Researcher: An asparagine sits in a loop just past two tyrosines, in a site flanked by lysines. It belongs to our target, ribosomal protein YlxQ from Eubacteriales, and the binder is an antibody Fv.

Target: MVDSKISNLLGLAMRAGNIVSGEETCKKELKKSLYLVIVAEDASNNTKKVFSDKCSYYNVPLKFMGTKDALGHCIGKTSRATIGIKDKKLATVLLNCMNHIDICP

Starting design: VH: EVQLVQSGAEVKKPGESLKISCKGSGYIFTNYNLSWVRQMPGKGLEWMGFINPSNGYINYAPSFQGQVTISADKSISTAYLQWSSLKASDTAMYYCARRDLDARESGLDSWGQGTLVTVSS VL: DIQMTQSPSSLSASVGDRVTITCRASQSIDDRLAWYQQKPGKAPKLLIYAASTLQSGVPSRFSGSGSGTDFTLTISSLQPEDFATYYCQQNFQAPGTFGQGTKVEIK

A model of the two together, with the target as the first chain:
Amino acid sequence: MVDSKISNLLGLAMRAGNIVSGEETCKKELKKSLYLVIVAEDASNNTKKVFSDKCSYYNVPLKFMGTKDALGHCIGKTSRATIGIKDKKLATVLLNCMNHIDICP
Amino acid sequence: EVQLVQSGAEVKKPGESLKISCKGSGYIFTNYNLSWVRQMPGKGLEWMGFINPSNGYINYAPSFQGQVTISADKSISTAYLQWSSLKASDTAMYYCARRDLDARESGLDSWGQGTLVTVSS
Amino acid sequence: DIQMTQSPSSLSASVGDRVTITCRASQSIDDRLAWYQQKPGKAPKLLIYAASTLQSGVPSRFSGSGSGTDFTLTISSLQPEDFATYYCQQNFQAPGTFGQGTKVEIK
């Protein structure tokens, strides 16, 4: 399940063109374009390891949250194991919300 | 206040083992990578490697791969740098420094005071 | 590995001078470049990250510019406390390599 505030932020981000999704697209984009990667908690162990390694290598924030179905739903798509955030300010807001910091609007 | 407090200076002989520590306080330890940086006497800074304490990922610079072991114990907010067999060429100052895992463009924003390691016959 | 080359390796300057230090990466690192100051016997201190963002508590006479492969640290009016060695570091990817350093000395 995805918190309603986070779901709303992801939906807004998708409409603003600040979301990429899908494992291959996220792997391609994370080197330069991504400020946060979110991986579904029910993603395969291989997917989790690949993104853990790559995000640590490029110092891209990585969080595990929700299910593949929940993540897809947040951005108006079918099931998605991974989504990437292209906007730095949005990534910061999302990270604060996920870390339970009192700056979640 | 954010602090990285390193273990004290060490005087060792070649072939001896050593494990030095870096204890973080004043922040959430698992929100930061912990890097080790070597500075040989009169020389520049050399990045040795880091550990991500939240998932255990470790990366070594090629010249340090197999030469040292980086580890952490997140229950006590402490990272370690470890040699199984010291060489005279390991004589250097060793710094720990942190990098924000939640800020892609971050630098090493806090540094330990350094641990001087002297290896001589 | 990404090589970082600083220029010059040392310079002499007087209080009040404008000082410019350059750093070149062997491949594009976008803006993932940090600058550090180190005084003798002390740990390095972060001055600038993301090529041009000033770290909190760092005087505004320090500025950074550049992207891609070519980067510059500028001290607009050198102060007595600025005599130190300066290092750039790429933090685009592991290993996060440093430049060889630039020593700024009193003339």
């Amino acid at each position: 399940m995805v918190d309603s505030k986070i779901s709303n932020l992801l939906g807004l981000a998708m409409r603003a063109g600040n979301i990429v999704s899908g494992e291959e697209t996220c792997k391609k984009e994370l080197k330069k374009s991504l400020y946060l990667v979110i991986v579904a908690e029910d993603a395969s162990n291989n997917t989790k390891k690949v993104f853990s390694d790559k995000c640590s290598y490029y110092n891209v924030p990585l969080k595990f949250m929700g299910t593949k179905d929940a993540l897809g739903h947040c951005i108006g798509k079918t099931s998605r194991a991974t989504i990437g955030i292209k906007d730095k300010k949005l990534a910061t807001v999302l990270l604060n919300c996920m870390n339970h910091i009192d700056i979640c609007p | 206040e954010v602090q990285l407090v390193q273990s004290g200076a060490e005087v060792k002989k070649p072939g001896e083992s050593l494990k030095i520590s870096c204890k973080g306080s004043g922040y959430i330890f698992t929100n930061y990578n912990l890097s080790w940086v070597r500075q040989m006497p009169g020389k520049g800074l050399e990045w040795m490697g880091f550990i991500n304490p939240s998932n255990g990922y470790i990366n070594y610079a090629p010249s340090f791969q197999g030469q040292v072991t980086i580890s952490a114990d997140k229950s006590i907010s402490t990272a370690y740098l470890q040699w199984s067999s010291l060489k005279a060429s390991d004589t250097a100052m060793y710094y720990c420094a942190r990098r924000d895992l939640d800020a892609r463009e971050s630098g090493l924003d806090s540094w330990g005071q350094g641990t001087l390691v002297t290896v001589s016959s | 590995d990404i090589q970082m080359t600083q220029s010059p390796s040392s310079l002499s300057a007087s209080v009040g001078d404008r000082v410019t230090i350059t750093c070149r990466a062997s491949q594009s690192i976008d803006d993932r470049l940090a600058w550090y100051q180190q005084k003798p016997g002390k740990a390095p201190k972060l001055l600038i990250y993301a090529a041009s963002t000033l770290q909190s508590g760092v005087p505004s006479r320090f500025s950074g510019s550049g992207s891609g492969t070519d980067f510059t640290l500028t001290i607009s009016s050198l102060q007595p406390e600025d005599f130190a060695t300066y290092y750039c570091q790429q933090n685009f990817q592991a290993p996060g390599t440093f430049g060889q350093g630039t020593k700024v000395e009193i003339k």

Modeller: All structures and binding effects here are predictions; none of these binders has been made or tested. Numbering is sequential along each chain. Binder residues are marked VH or VL, and each step is compared with the best design so far.

Researcher: What does VH R99→F/L101→F do?

Modeller: It ranks far lower, with no reliable pose. In CDR-H3, VH R99 originally rests against that asparagine, target N59, while VH L101 grazes target P61. Two rigid rings may fit this polar loop poorly.

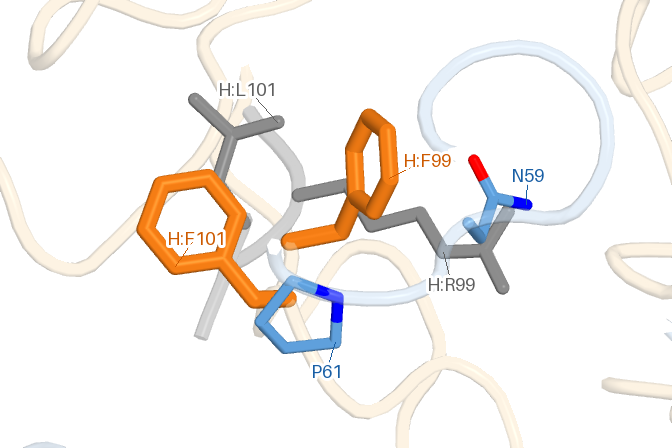
VH R99→F/L101→F near target N59 and P61, with old side chains gray, new ones orange and target residues blue. Only one of the repeated predictions is pictured each time, with dashes for its possible hydrogen bonds; the text follows the consensus of the predictions, so the two can differ.

Researcher: And VH E105→R with VL S28→T?

Modeller: The calculation strongly disfavors it, and the placement is uncertain. VH E105 lies against target Y35 and forms a salt bridge with target K88, so arginine would put like charges together. VL S28 only brushes target K32.

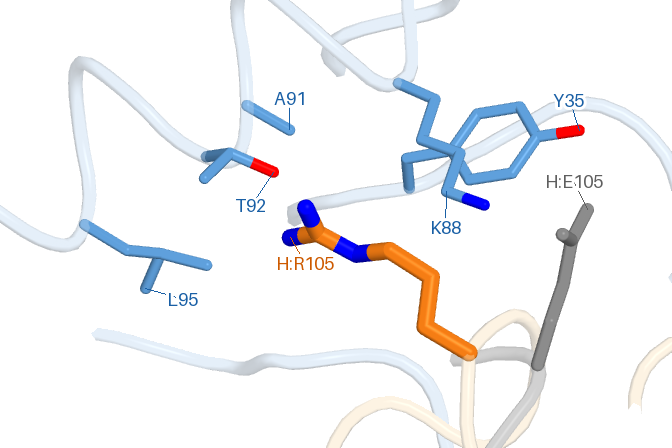
VH E105→R, overlaid on the earlier pose, near target Y35 and K88.

Researcher: What about VH R104→Q with VL S28→G?

Modeller: That is far inferior by the score and gives no dependable pose. VH R104 hydrogen-bonds to the backbone of target L30, K31 and L34 and leans on target V60. Glutamine is shorter and neutral, and probably cannot span those groups.

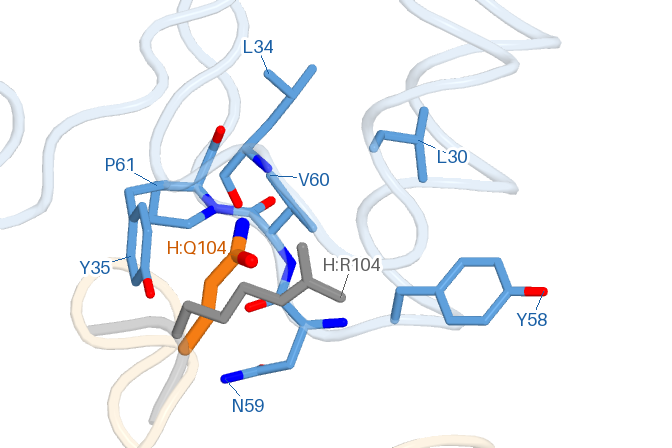
VH R104→Q, overlaid on the earlier pose, near target L30, L34 and V60.

Researcher: How does VH Y57→F with VL F92→L fare?

Modeller: It is predicted to impair binding severely, leaving the pose unresolved. VH Y57, in CDR-H2, covers target D53 and S56 on a helix; VL F92, in CDR-L3, lies against target K31 and K32. Losing a hydroxyl from the first or a ring from the second could be responsible.

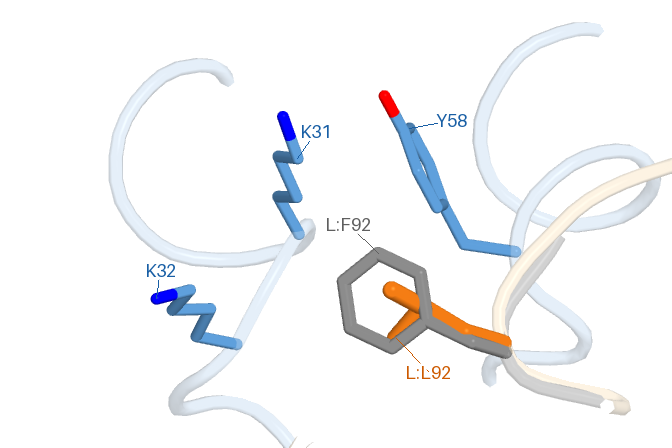
VL F92→L, overlaid on the earlier pose, near target K31 and K32.

Researcher: Next is VH D102→Y/R104→H.

Modeller: It ranks lower. VH D102 has a salt bridge to target K63, a hydrogen bond to target N99 and contact with target L95; tyrosine merely rests on the lysine. Histidine lies against target Y35 and P61 without the arginine's backbone bonds. New links elsewhere, including VL D31 to target K88, apparently don't compensate.

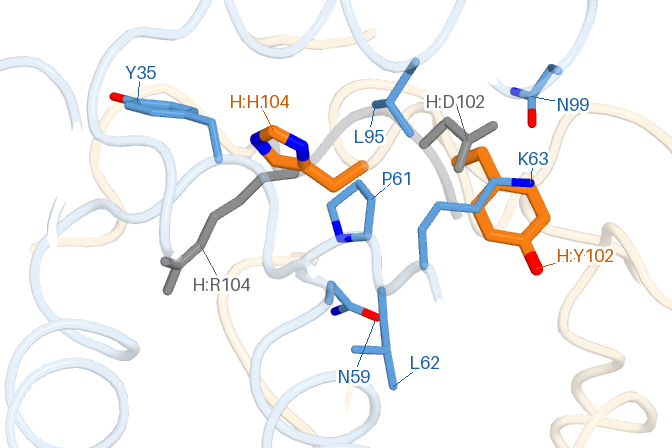
VH D102→Y/R104→H near target Y35, P61, K63 and L95.

Researcher: And VH N52→E/R104→W?

Modeller: The pair is computed to be highly unfavorable. Glutamate turns a glancing contact with target S56 into a hydrogen bond, and tryptophan spreads over target Y35, P61, K88, A91 and L95. Yet the arginine's backbone bonds vanish, suggesting that broad packing cannot replace them.

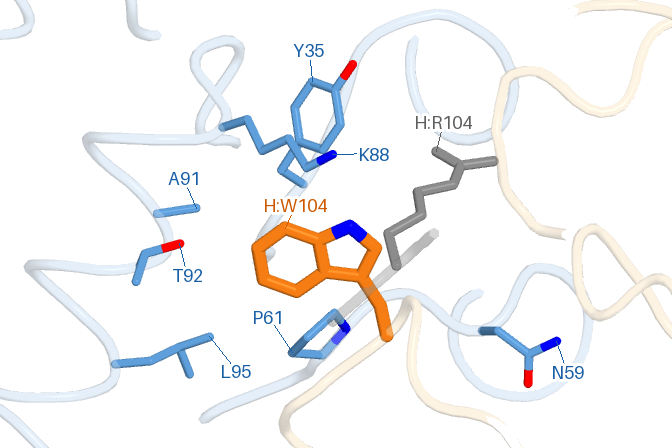
VH R104→W near target Y35, P61, K88 and L95.

Researcher: Does VH R104→K with VL D30→N make a difference?

Modeller: It ranks much lower, without a trustworthy pose. Lysine keeps the charge but lacks arginine's broad fan of hydrogen-bond donors. VL D30, in CDR-L1, also loses its charge at the fringe of target K32, so the cause isn't isolated.

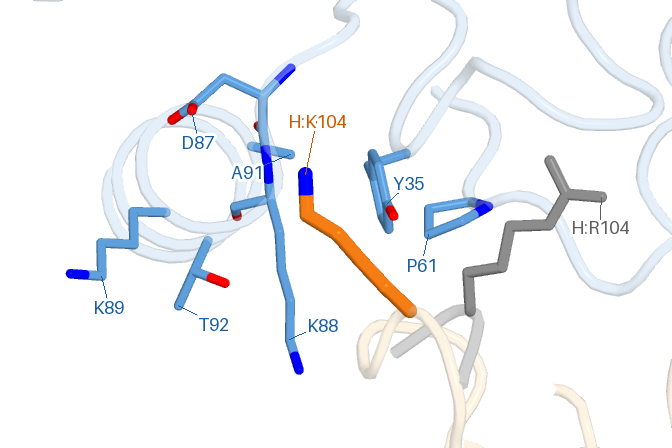
VH R104→K, overlaid on the earlier pose, near target Y35, P61 and K88.

Researcher: What of VH Y57→F with VL D30→E?

Modeller: By the score it is far inferior, and its pose is unreliable. Both mutations are chemically mild. A second large drop involving this phenylalanine hints that the tyrosine's hydroxyl matters beside target D53 and S56, though the old contacts don't show why.

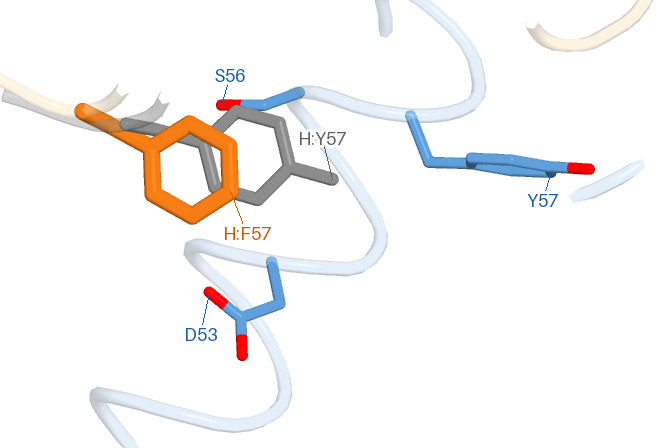
VH Y57→F, overlaid on the earlier pose, near target D53, S56 and Y57.

Researcher: And VH E105→V with VL R32→K?

Modeller: It is heavily disfavored by the calculation, with no credible placement. Valine cannot form the salt bridge to target K88. That seems the likelier cost, since VL R32 only skims target K32 and Y35.

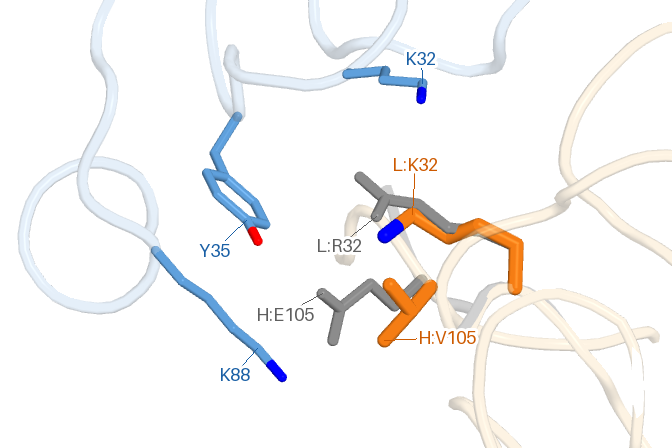
VH E105→V and VL R32→K, overlaid on the earlier pose, near target K32, Y35 and K88.

Researcher: What does VH E105→D with VL Q93→D do?

Modeller: It ranks higher and becomes the best design so far. VH D105 keeps the bridge to target K88 while releasing target Y35. VL D93 lies against target Y57 and Y58 as glutamine did, adding negative charge near the lysines. VH N52 and N55 gain hydrogen bonds to target S56, although VH F50 loses its packing there and VL A94 loses one backbone bond. Neither mutation can take sole credit.

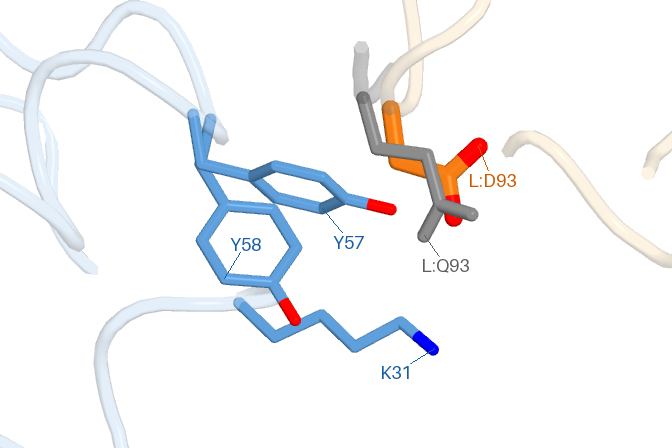
VL Q93→D near target K31, Y57 and Y58.

Researcher: Next comes VH L101→I/D102→W.

Modeller: This is predicted to improve binding, and both are carried forward. Isoleucine, like leucine, just skirts target N59, V60 and P61. Tryptophan gives up the aspartate's salt bridge and hydrogen bond but covers target P61, L62, K63 and L95. That largely nonpolar surface plausibly suits a ring broader than the earlier tyrosine.

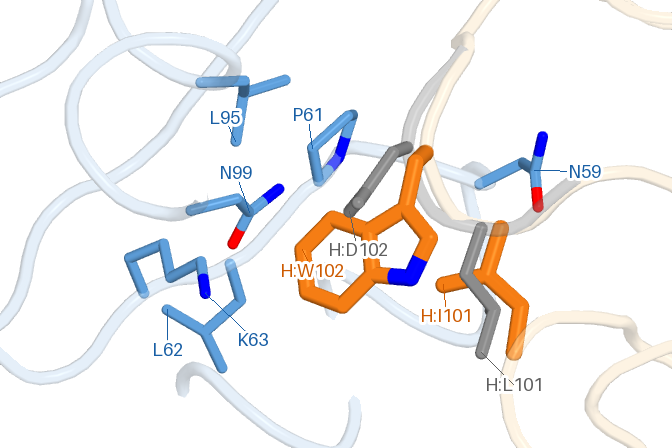
VH L101→I/D102→W near target P61, L62, K63 and L95.

Researcher: How about VH A103→N with VL A94→G?

Modeller: The result is superior by the score and is now the best design so far. VH N103 keeps alanine's backbone bond to target N59, while glycine gives up packing and a hydrogen bond at target Y57. These contacts don't explain the gain.

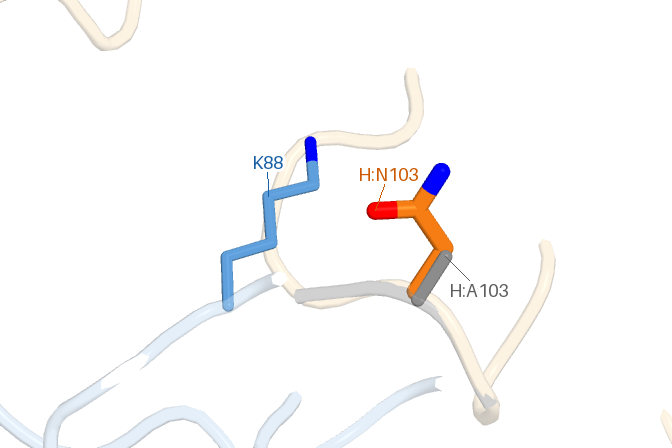
VH A103→N near target K88.

Researcher: And VH N55→S/Y57→R?

Modeller: The calculation disfavors it. Arginine forms a salt bridge with target D53 and touches target S52, but leaves target Y57, which the tyrosine has reached since the tenth step. Serine drops the hydrogen bond to target S56, as does VH N52. VH N59 gains one, but the exchange seems a poor one.

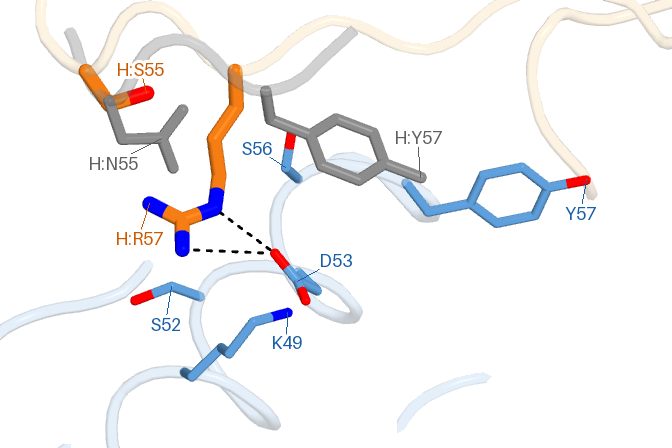
VH N55→S/Y57→R near target S52, D53, S56 and Y57.

Researcher: What about VH Y57→M with VL F92→L?

Modeller: That is computed to be unfavorable. Methionine touches target S52, D53 and S56 but misses target Y57, and leucine retains target K31 but not K32. Again VH N59 bonds to target S56 in place of VH N52 and N55. The original flat rings appear to cover these surfaces better.

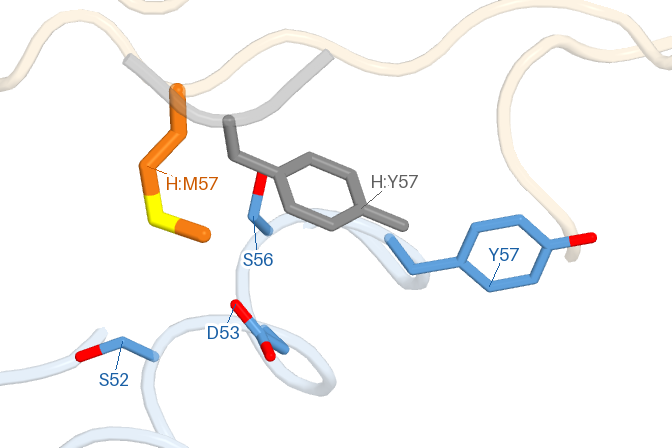
VH Y57→M near target S52, D53, S56 and Y57.

Researcher: And VH N103→S with VL D30→L?

Modeller: It ranks about level, so neither is kept. Serine preserves the bond to target N59, which uses the binder's backbone. VL D30 by now has a salt bridge to target K32, and leucine replaces it with packing. Both positions may have some latitude.

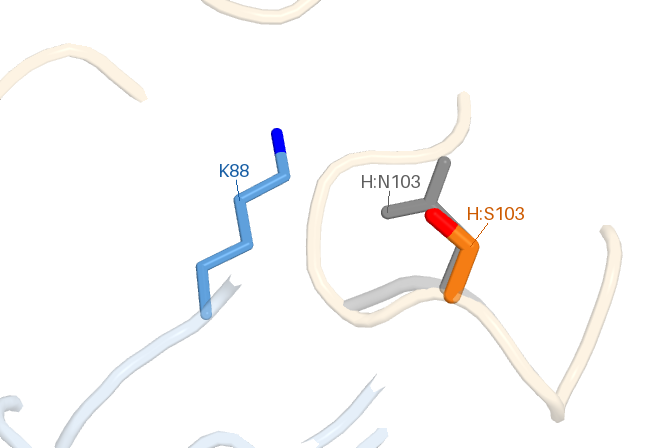
VH N103→S near target K88.

Researcher: What does VL R32→Y/D93→R do?

Modeller: It is predicted to impair binding greatly. In the best design so far, VL R32 bonds to the backbone of target K32 and VL D93 pairs with target K31. Tyrosine only grazes target Y35, and the new arginine rests on target Y57 and Y58, its charge probably unwelcome near the lysines. The bonds around target N59 also rearrange.

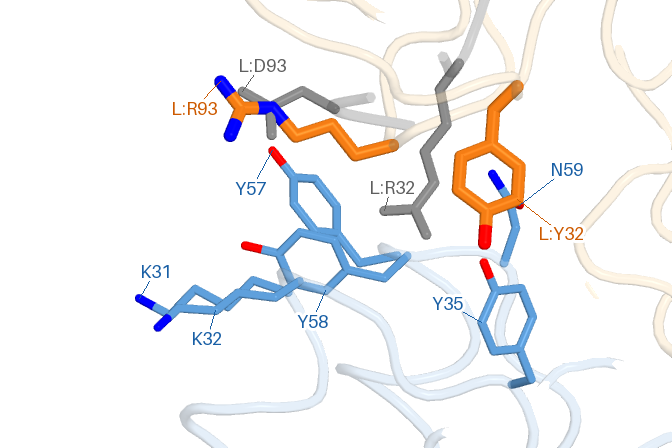
VL R32→Y/D93→R near target K31, K32, Y35, Y57 and Y58.

Researcher: How does VH R99→Y/R104→W fare?

Modeller: It ranks far lower, and no pose is convincing. The mutations remove one arginine resting on target N59 and another bonded to the backbone of target L30, K31 and L34. Aromatic rings probably reproduce neither fit.

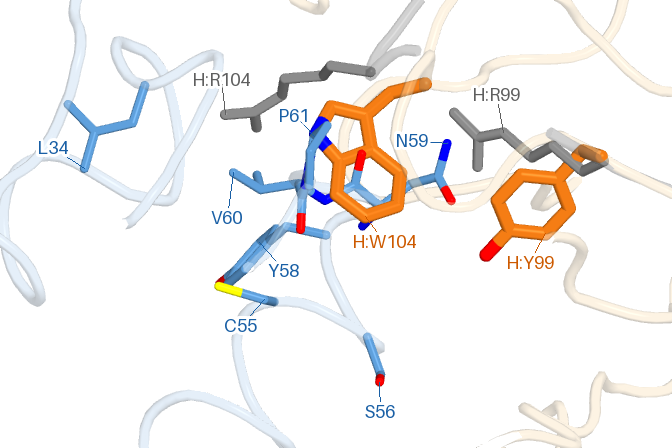
VH R99→Y/R104→W, overlaid on the earlier pose, near target L34, N59 and V60.

Researcher: And VH F50→P/R99→I?

Modeller: It is much inferior by the score, with an uncertain pose. VH F50 hardly reaches target S56 and Y57, but proline could distort its strand. Isoleucine puts a short, branched hydrocarbon where arginine meets target N59.

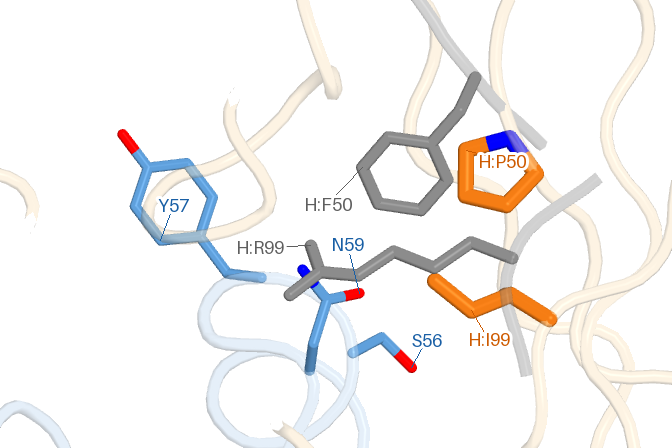
VH F50→P/R99→I near target S56, Y57 and N59.

Researcher: Which design is best overall?

Modeller: The one from the twelfth step, carrying VH L101→I/D102→W/A103→N/E105→D and VL Q93→D/A94→G. It ranks far above the start, and its interface is confidently predicted.

Final design: VH: EVQLVQSGAEVKKPGESLKISCKGSGYIFTNYNLSWVRQMPGKGLEWMGFINPSNGYINYAPSFQGQVTISADKSISTAYLQWSSLKASDTAMYYCARRDIWNRDSGLDSWGQGTLVTVSS VL: DIQMTQSPSSLSASVGDRVTITCRASQSIDDRLAWYQQKPGKAPKLLIYAASTLQSGVPSRFSGSGSGTDFTLTISSLQPEDFATYYCQQNFDGPGTFGQGTKVEIK

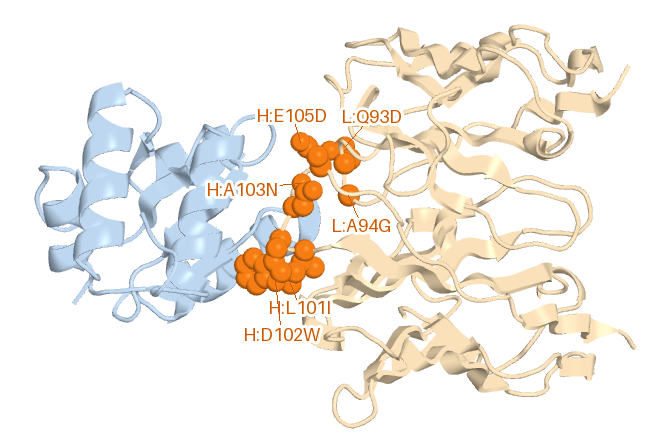
The final complex, target pale blue and binder pale orange, with side chains that differ from the start as orange spheres.

Researcher: So what does this target want from a binder?

Modeller: The predictions favor a polar surround for target N59: hydrogen bonds from VH N33, D100, N103 and S106, with VH R99 alongside. They favor arginine at VH 104 for the backbone of target L30, K31 and L34, an acid at VH 105 for target K88, and tryptophan at VH 102 over target P61, L62, K63 and L95.

On the helix, they favor VH Y57, with VH N52 and N55 bonding to target S56. At target K31 and K32, they favor the ring of VL F92, an acid at VL 93 and the backbone bond from VL R32.

They argue against replacing VH R99, R104 or Y57, and against positive charge at VH 105 or VL 93. Since every step pairs two mutations, each single-position preference remains an inference.